The target was 8-oxo-dGTP diphosphatase from Alphaproteobacteria.

Target sequence: MIGVKITKVAACILKKKKKILIASRPHNKIFAGFYEFPGGKLKKNEFLLCGLEREILEELSIRINRNKVIFLKDYLIKRRGKEIHLNFFLCNEWAGEIKSMELQELKWVKLSDIFKYKMLTSNRKIIDSLCYLL

Starting minibinder sequence: SPLAEFAEKIGITVEEAEHVYSFSKKQLKKAKKKAKKGDKEGKKKAEFLEKGIEDLLQGSEDAEILLDYFLN

Structure prediction before any mutation:
Amino acid sequence: MIGVKITKVAACILKKKKKILIASRPHNKIFAGFYEFPGGKLKKNEFLLCGLEREILEELSIRINRNKVIFLKDYLIKRRGKEIHLNFFLCNEWAGEIKSMELQELKWVKLSDIFKYKMLTSNRKIIDSLCYLL
Amino acid sequence: SPLAEFAEKIGITVEEAEHVYSFSKKQLKKAKKKAKKGDKEGKKKAEFLEKGIEDLLQGSEDAEILLDYFLN
Repeated sequence: MIGVKITKVAACILKKKKKILIASRPHNKIFAGFYEFPGGKLKKNEFLLCGLEREILEELSIRINRNKVIFLKDYLIKRRGKEIHLNFFLCNEWAGEIKSMELQELKWVKLSDIFKYKMLTSNRKIIDSLCYLL
Repeated sequence: SPLAEFAEKIGITVEEAEHVYSFSKKQLKKAKKKAKKGDKEGKKKAEFLEKGIEDLLQGSEDAEILLDYFLN
């Protein structure tokens, strides 16, 4: 097939006071031990905020309020025959208690400390922007 | 090195590329074990992984299909 494959990803920067949540990838998955912001791929024909809500519930056992999340920025990564559309949101409030539901290791970190952790490259551009966005 | 070449072409770190390689080899071992038991899905997965690893060792950006596969 010659057409361009487009993958949409939604991720959430959960913020509590001056700290943001990062999550490791589980030891049985690719990039085990690297950290990322929670989120995932949208399903076919899934609305962006519906997909974000679903992924955050699955991974962290919390319910974000779609009406109060703030879109921060998106990025387009182009490869041969495909595009990845990364969408990052800020969330300052949620219902429920954060739990690691997929064996990820969760860390609350100040932005100034974030590079003490191995952050996935796909998260680099948003991290560089956070000093101006938060 | 071929992994560094791959990493540069697709915009990831060398460490990330090394992870793709090591994880792919681990998955290939598992797929071959299933294929020996007659598992047709295991055989198809092994063939896919062998091609992807071959591309990785040549520094080819075509090996990015491995990353797509594992992140899906």

All structures and binding effects described here were computed, and none is an experimental finding.

## Variant 1: H19I and L71W

In the starting binder, H19 lay against target F31 and F34, and L71 against target I30. Substituting both improved predicted binding, and this variant became the parent. I19 kept both phenylalanine contacts, while W71 reached target R25, F31 and L120 and hydrogen-bonded to R25 through its backbone. The broader packing may have outweighed contacts lost at binder V20, D68 and N72, though neither substitution was tested alone.

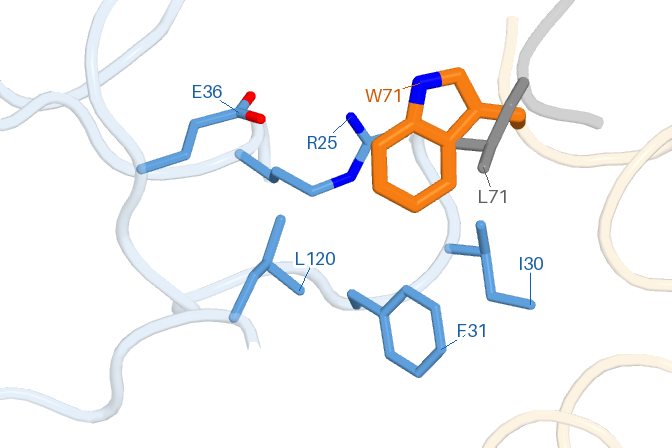
L71W near target R25, I30, F31 and L120, with the old side chain gray, the new one orange and target residues blue. Only one of the repeated predictions is pictured each time, with dashes for its possible hydrogen bonds; the description keeps to bonds found in a majority of the models.

## Variant 2: I12N and E16N

Binder I12 only grazed target T121, whereas E16 hydrogen-bonded to it and rested on target F31 and F34. The calculation strongly disfavored the two asparagines, and the parent was kept. No reliable binding pose emerged, perhaps because N16 was too short to reproduce the glutamate's hydrogen bonds.

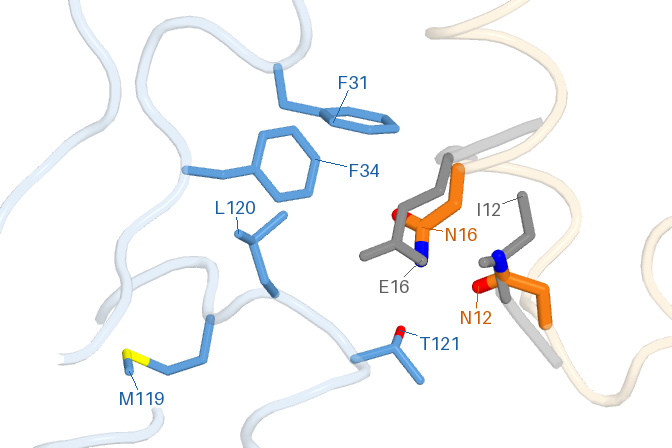
E16N and I12N laid onto the parent's pose, near target F31, F34 and T121.

## Variant 3: I12L and F23Y

Binder I12 sat at the edge of target T121, and F23 lay against target K29 and I30. The predicted effect was positive, and both substitutions were carried forward. L12 and Y23 touched the same residues as before, so the contacts did not explain the gain.

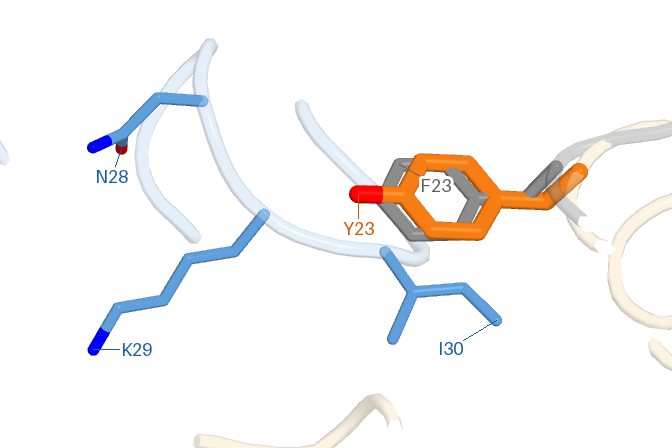
F23Y beside target N28, K29 and I30.

## Variant 4: V20L and E64I

Binder V20 made marginal contact with target I30 and F31, while E64 formed salt bridges with target R79 and K82. Predicted binding was greatly reduced. L20 only brushed I30, and I64 still touched R79 but could not pair with either charge, a likely cause of at least part of the loss.

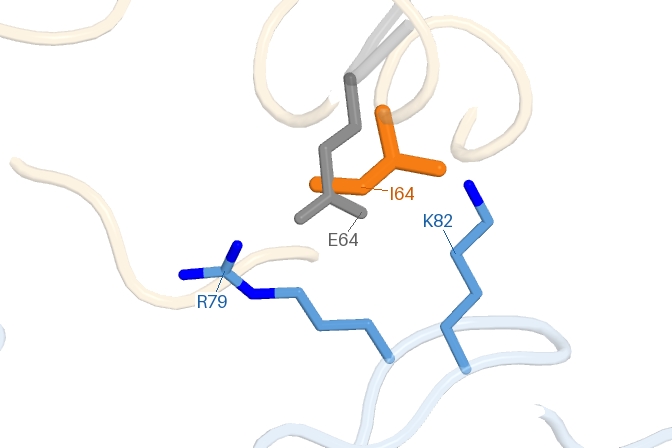
E64I beside target R79 and K82.

## Variant 5: L12Y and E64K

In the parent, L12 skimmed target T121 and E64 paired with target R79 and K82. These substitutions were expected to hurt badly. The binder could not be placed with confidence, plausibly because K64 brought a positive charge to an already basic patch.

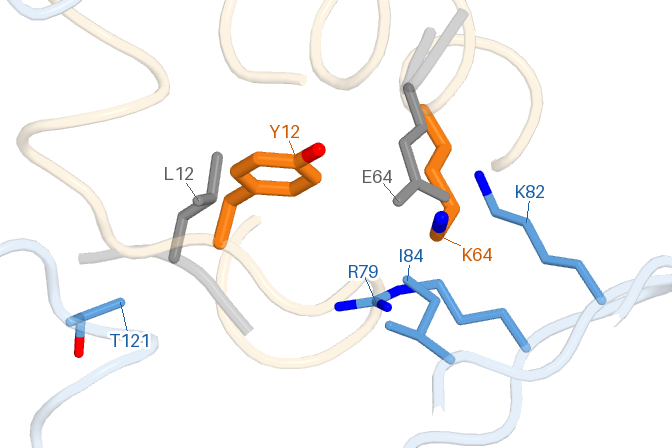
E64K and L12Y laid onto the parent's pose, near target R79, K82 and T121.

## Variant 6: L67T and F70V

L67 and F70, on the binder's fourth helix, covered target F31 and I30 respectively. The predicted effect was strongly negative, with no dependable pose. The two smaller side chains probably buried too little of this hydrophobic stretch of target loop.

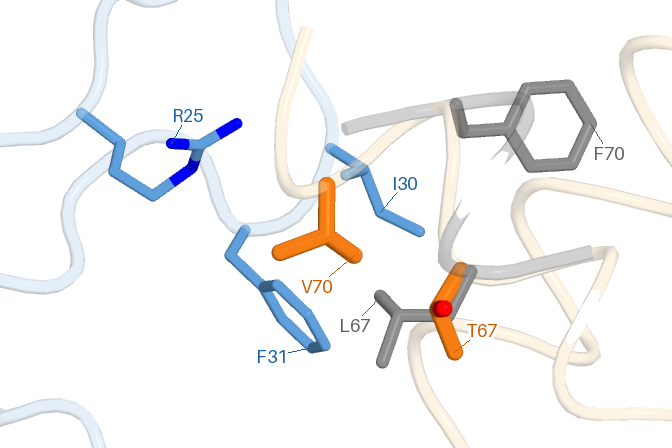
F70V and L67T laid onto the parent's pose, near target R25, I30 and F31.

## Variant 7: E16I and I19Y

Binder E16 touched target F31 and hydrogen-bonded to the backbone of target T121, while I19 sat against F31 and F34. Predicted binding was sharply reduced, and the bound arrangement became uncertain. An isoleucine side chain cannot make that hydrogen bond, and tyrosine may also have crowded the target's rings.

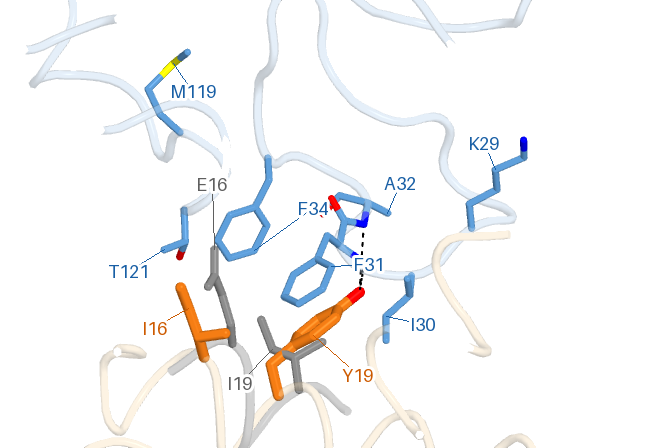
E16I and I19Y near target F31, F34 and T121.

## Variant 8: I10M and W71F

Binder I10 held target R79 through packing and a backbone hydrogen bond, and W71 contacted target R25, F31 and L120. The pair was heavily disfavored by the calculation. M10 preserved both interactions, but F71 lost L120 and the hydrogen bond to R25. This suggested that the smaller ring was costly, although methionine could have contributed.

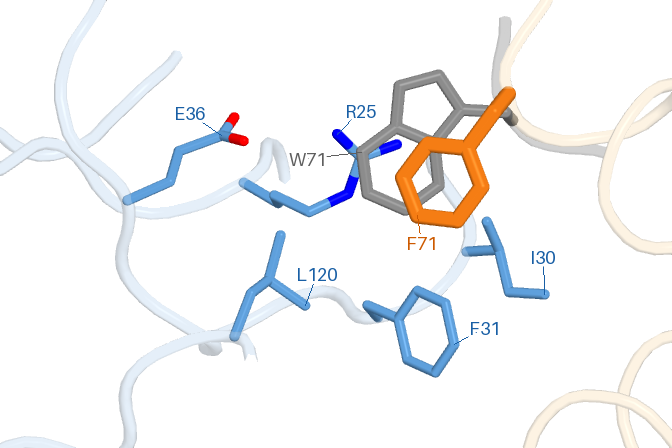
W71F near target R25, F31 and L120.

## Variant 9: I19H and W71L

This variant restored the starting residues at binder I19, which touched target F31 and F34, and W71, which spanned target R25, F31 and L120. Predicted binding was reduced. H19 kept the same partners, while L71 fell back to target I30. The result mirrored variant 1 and fitted a benefit from tryptophan's reach, again without separating the two positions.

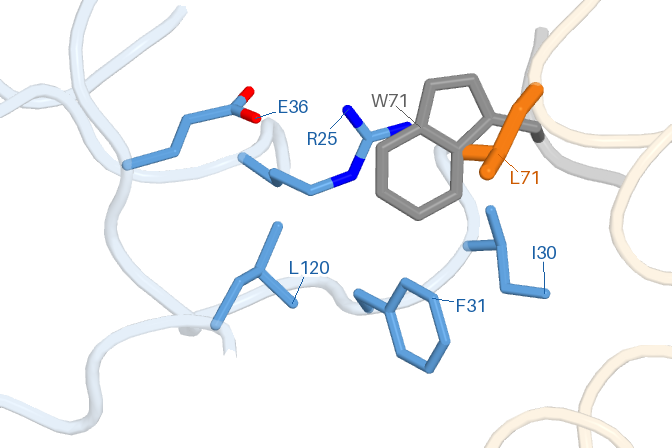
W71L near target R25, I30, F31 and L120.

## Variant 10: S1N and I10S

Binder S1 had no persistent partner, while I10 lay against target R79 and hydrogen-bonded to it. The calculation strongly disfavored this variant. N1 stayed unengaged, S10 scarcely reached R79, and binder E64 lost both salt bridges, though it gained a hydrogen bond to the backbone of target R80. I10 may therefore have helped position R79 for charge pairing.

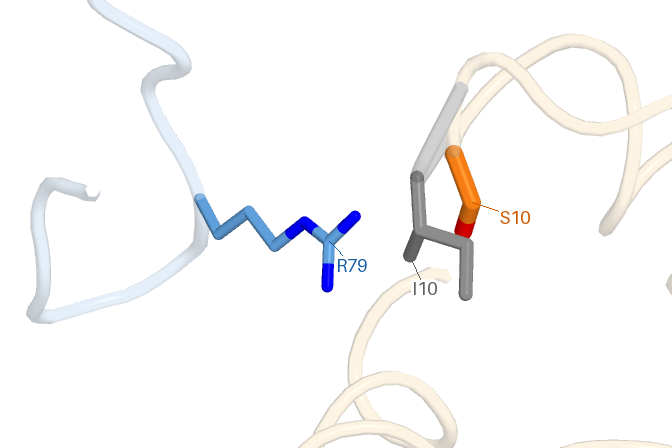
I10S beside target R79.

## Variant 11: Y23F and L67F

Binder Y23 rested on target K29 and I30, and L67 on target F31. The predicted effect was large and negative. F23 lost K29, while F67 still met F31. Because F23 had reached K29 in the starting design, the bulkier residue at 67 may have disturbed the fit along this loop.

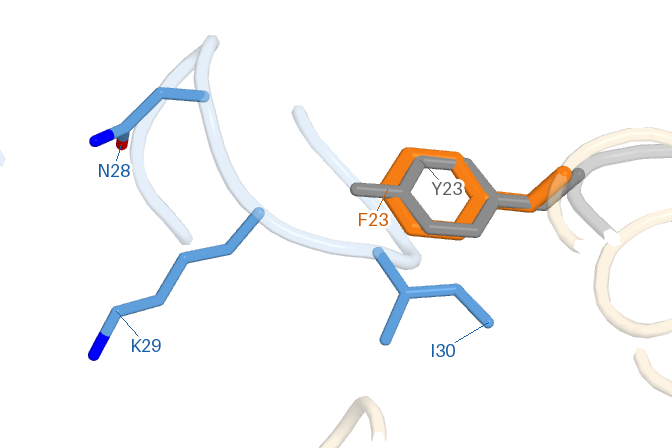
Y23F beside target N28, K29 and I30.

## Variant 12: I10D and V20I

Binder I10 lay along target R79, and V20 lightly touched target I30 and F31. The substitutions were expected to hurt substantially. D10 gained a salt bridge to target R80 and I20 settled against F31, but the pose shifted. Binder D62 lost its bridge to R80, E64 its bridge to R79, and Y23 its contact with target K29. The new acid may have competed with the existing charge pairs.

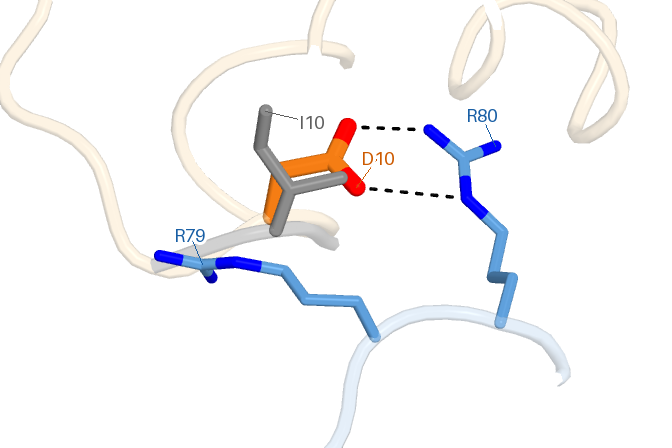
I10D beside target R79 and R80.

## Variant 13: I19S and I65F

Binder I19 contacted target F31 and F34, whereas I65 had no lasting contact. Predicted binding was reduced. S19 hydrogen-bonded to the F31 backbone but lost F34, F65 remained unengaged, and binder W71 separated from target R25. The new polar bond apparently did not compensate for the lost packing.

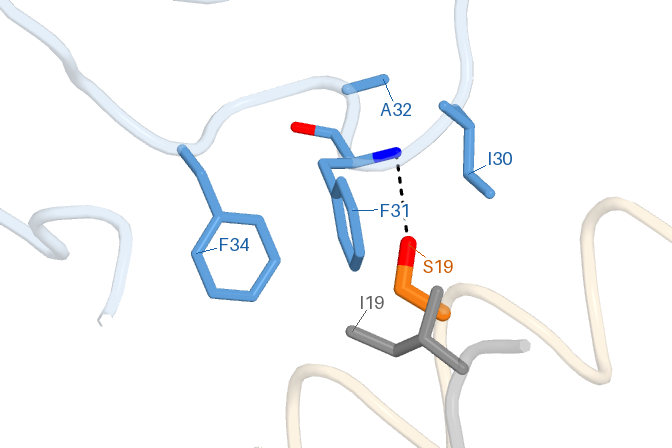
I19S near target I30, F31 and F34.

## Variant 14: E15Q and E64I

Binder E15 touched target F34 and formed a salt bridge with target K118, while E64 bridged target R79 and K82. Removing both charges had a negative predicted effect. Q15 disengaged and I64 kept only its packing with R79, pointing to the missing salt bridges. The penalty was milder than in variant 4, so the substitution accompanying E64I seemed to matter too.

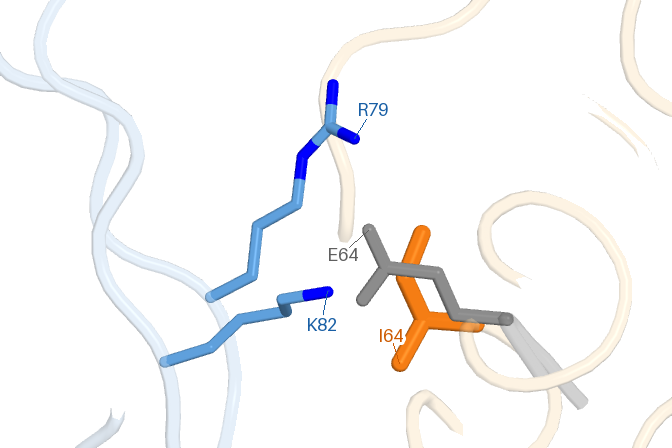
E64I next to target R79 and K82.

## Variant 15: E16S and E61Q

Binder E16 contacted target F31 and T121, including a hydrogen bond to the T121 backbone, and E61 leaned on target R80. Predicted binding was greatly reduced. S16 retained F31 but lost T121, while Q61 still touched R80. Serine's short reach was a likely cause, though neutralizing position 61 may have added to it.

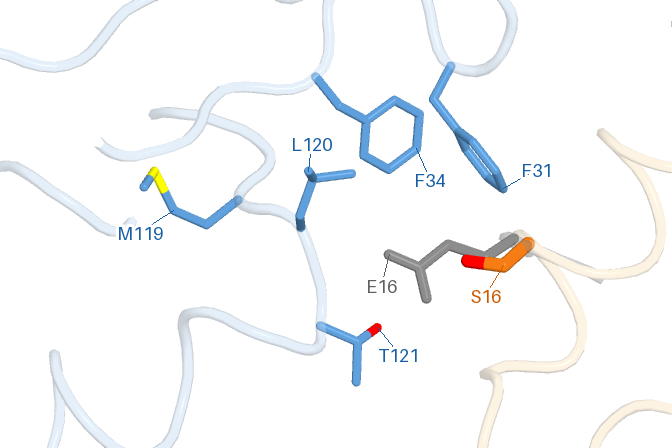
E16S near target F31, F34 and T121.

## Variant 16: I10Y and E16P

Binder I10 and E16 made hydrogen bonds to target R79 and T121 respectively. The calculation strongly disfavored replacing them and found no convincing pose. Proline removed the carboxylate and probably distorted the binder's second helix, and any effect of the tyrosine could not be separated from this.

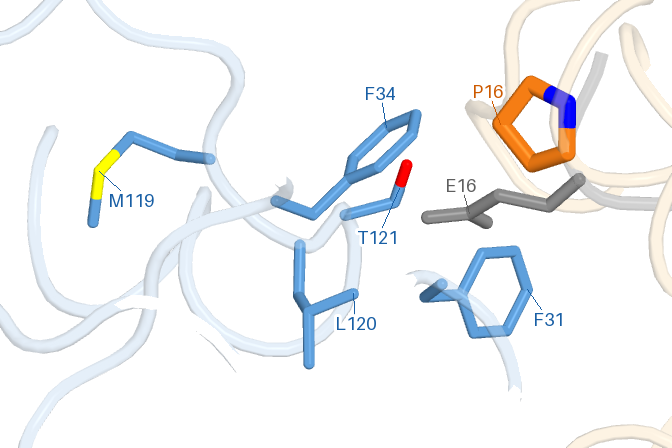
E16P near target F31, F34 and T121.

## Variant 17: L12E and D68K

Binder L12 grazed target T121, and D68 formed a salt bridge with target K82. The predicted effect was strongly negative, leaving the pose unresolved. K68 would likely have repelled K82, although the new charge at position 12 may also have been unfavorable.

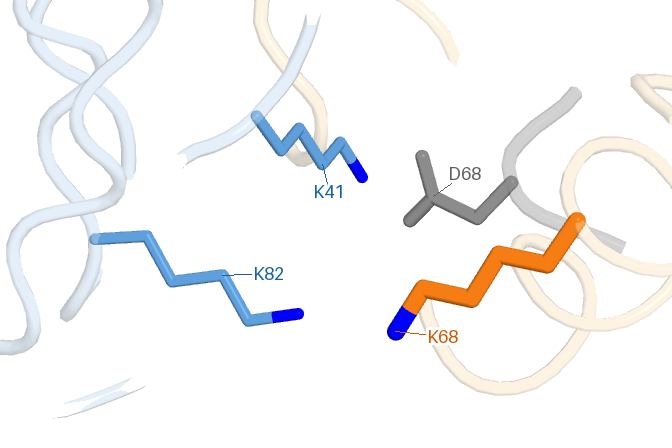
D68K near target K41 and K82.

## Variant 18: G11E and T13S

In the binder loop between the first two helices, G11 lightly touched target R79 and T121, and T13 brushed T121. The calculation favored this variant, which became the parent. Both positions stayed peripheral, with E11 also just reaching target I77, and binder V20 regained its packing against target F31. An acid near R79 or a small loop adjustment may have helped, but the contacts gave no clear explanation.

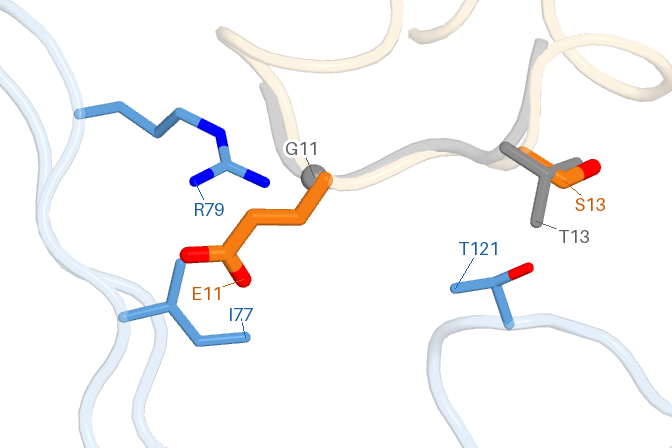
G11E and T13S near target I77, R79 and T121.

## Variant 19: E61Y and D62P

In the new parent, E61 and D62 both formed salt bridges with target R80. Replacing them was expected to hurt severely. Y61 kept only packing, P62 had no stable partner, and binder E64 also lost its bridges to target R79 and K82. Lost charge, possibly compounded by proline altering the fourth helix, likely disrupted the wider network.

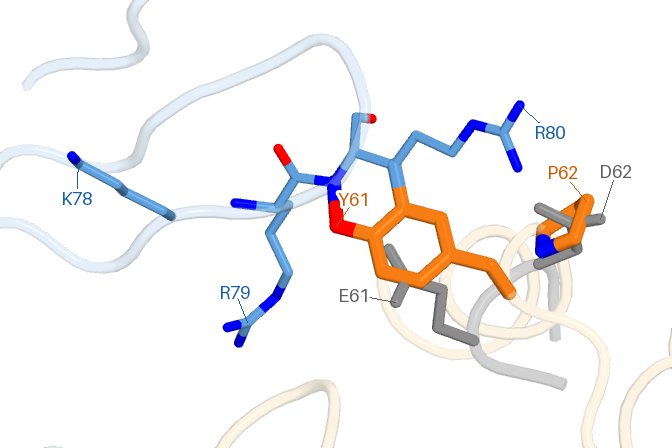
E61Y and D62P near target K78, R79 and R80.

## The resulting design and the target's preferences

Variant 18 was the best design overall, carrying G11E, I12L, T13S, H19I, F23Y and L71W. Its predicted binding was greatly improved over the start, and its interface was modelled with confidence.

Final sequence: SPLAEFAEKIELSVEEAEIVYSYSKKQLKKAKKKAKKGDKEGKKKAEFLEKGIEDLLQGSEDAEILLDYFWN

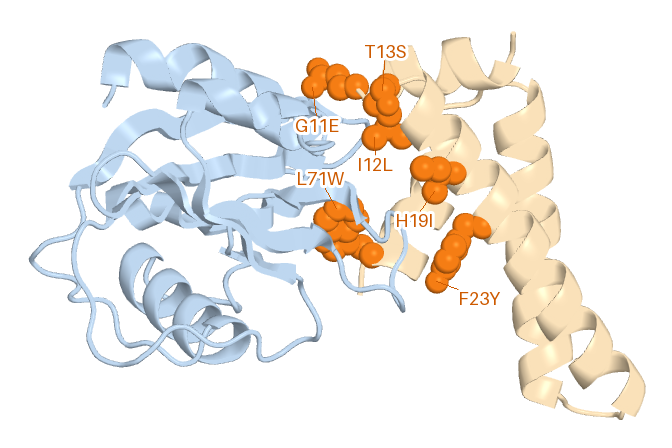
The whole final complex, with the target pale blue, the binder pale orange and side chains that differ from the start as orange spheres.

Because substitutions came in pairs, the preferences at single positions remained inferences. The predictions favored hydrophobic coverage of target I30, F31 and F34, supplied by aliphatic binder residues I19, V20 and L67 and aromatic Y23 and F70. At binder position 71 they favored tryptophan, the only residue tried there that reached both target R25 and L120.

Around this patch, the predictions favored acidic side chains. Binder E16 hydrogen-bonded to target T121, E15 paired with target K118, and E61, D62, E64 and D68 met target R79, R80 and K82. Binder I10 supported R79, and every variant that replaced I10, E16 or E64 was disfavored. The binder loop at 11 to 13 accepted some changes.

The calculations argued against neutralizing or reversing the interface acids, placing proline in the contacting helices, and shrinking binder positions 19, 67, 70 or 71. Variants with tyrosine at 19 or phenylalanine at 67 also scored poorly, and no new polar contact was predicted to make up for breaking the existing salt bridges.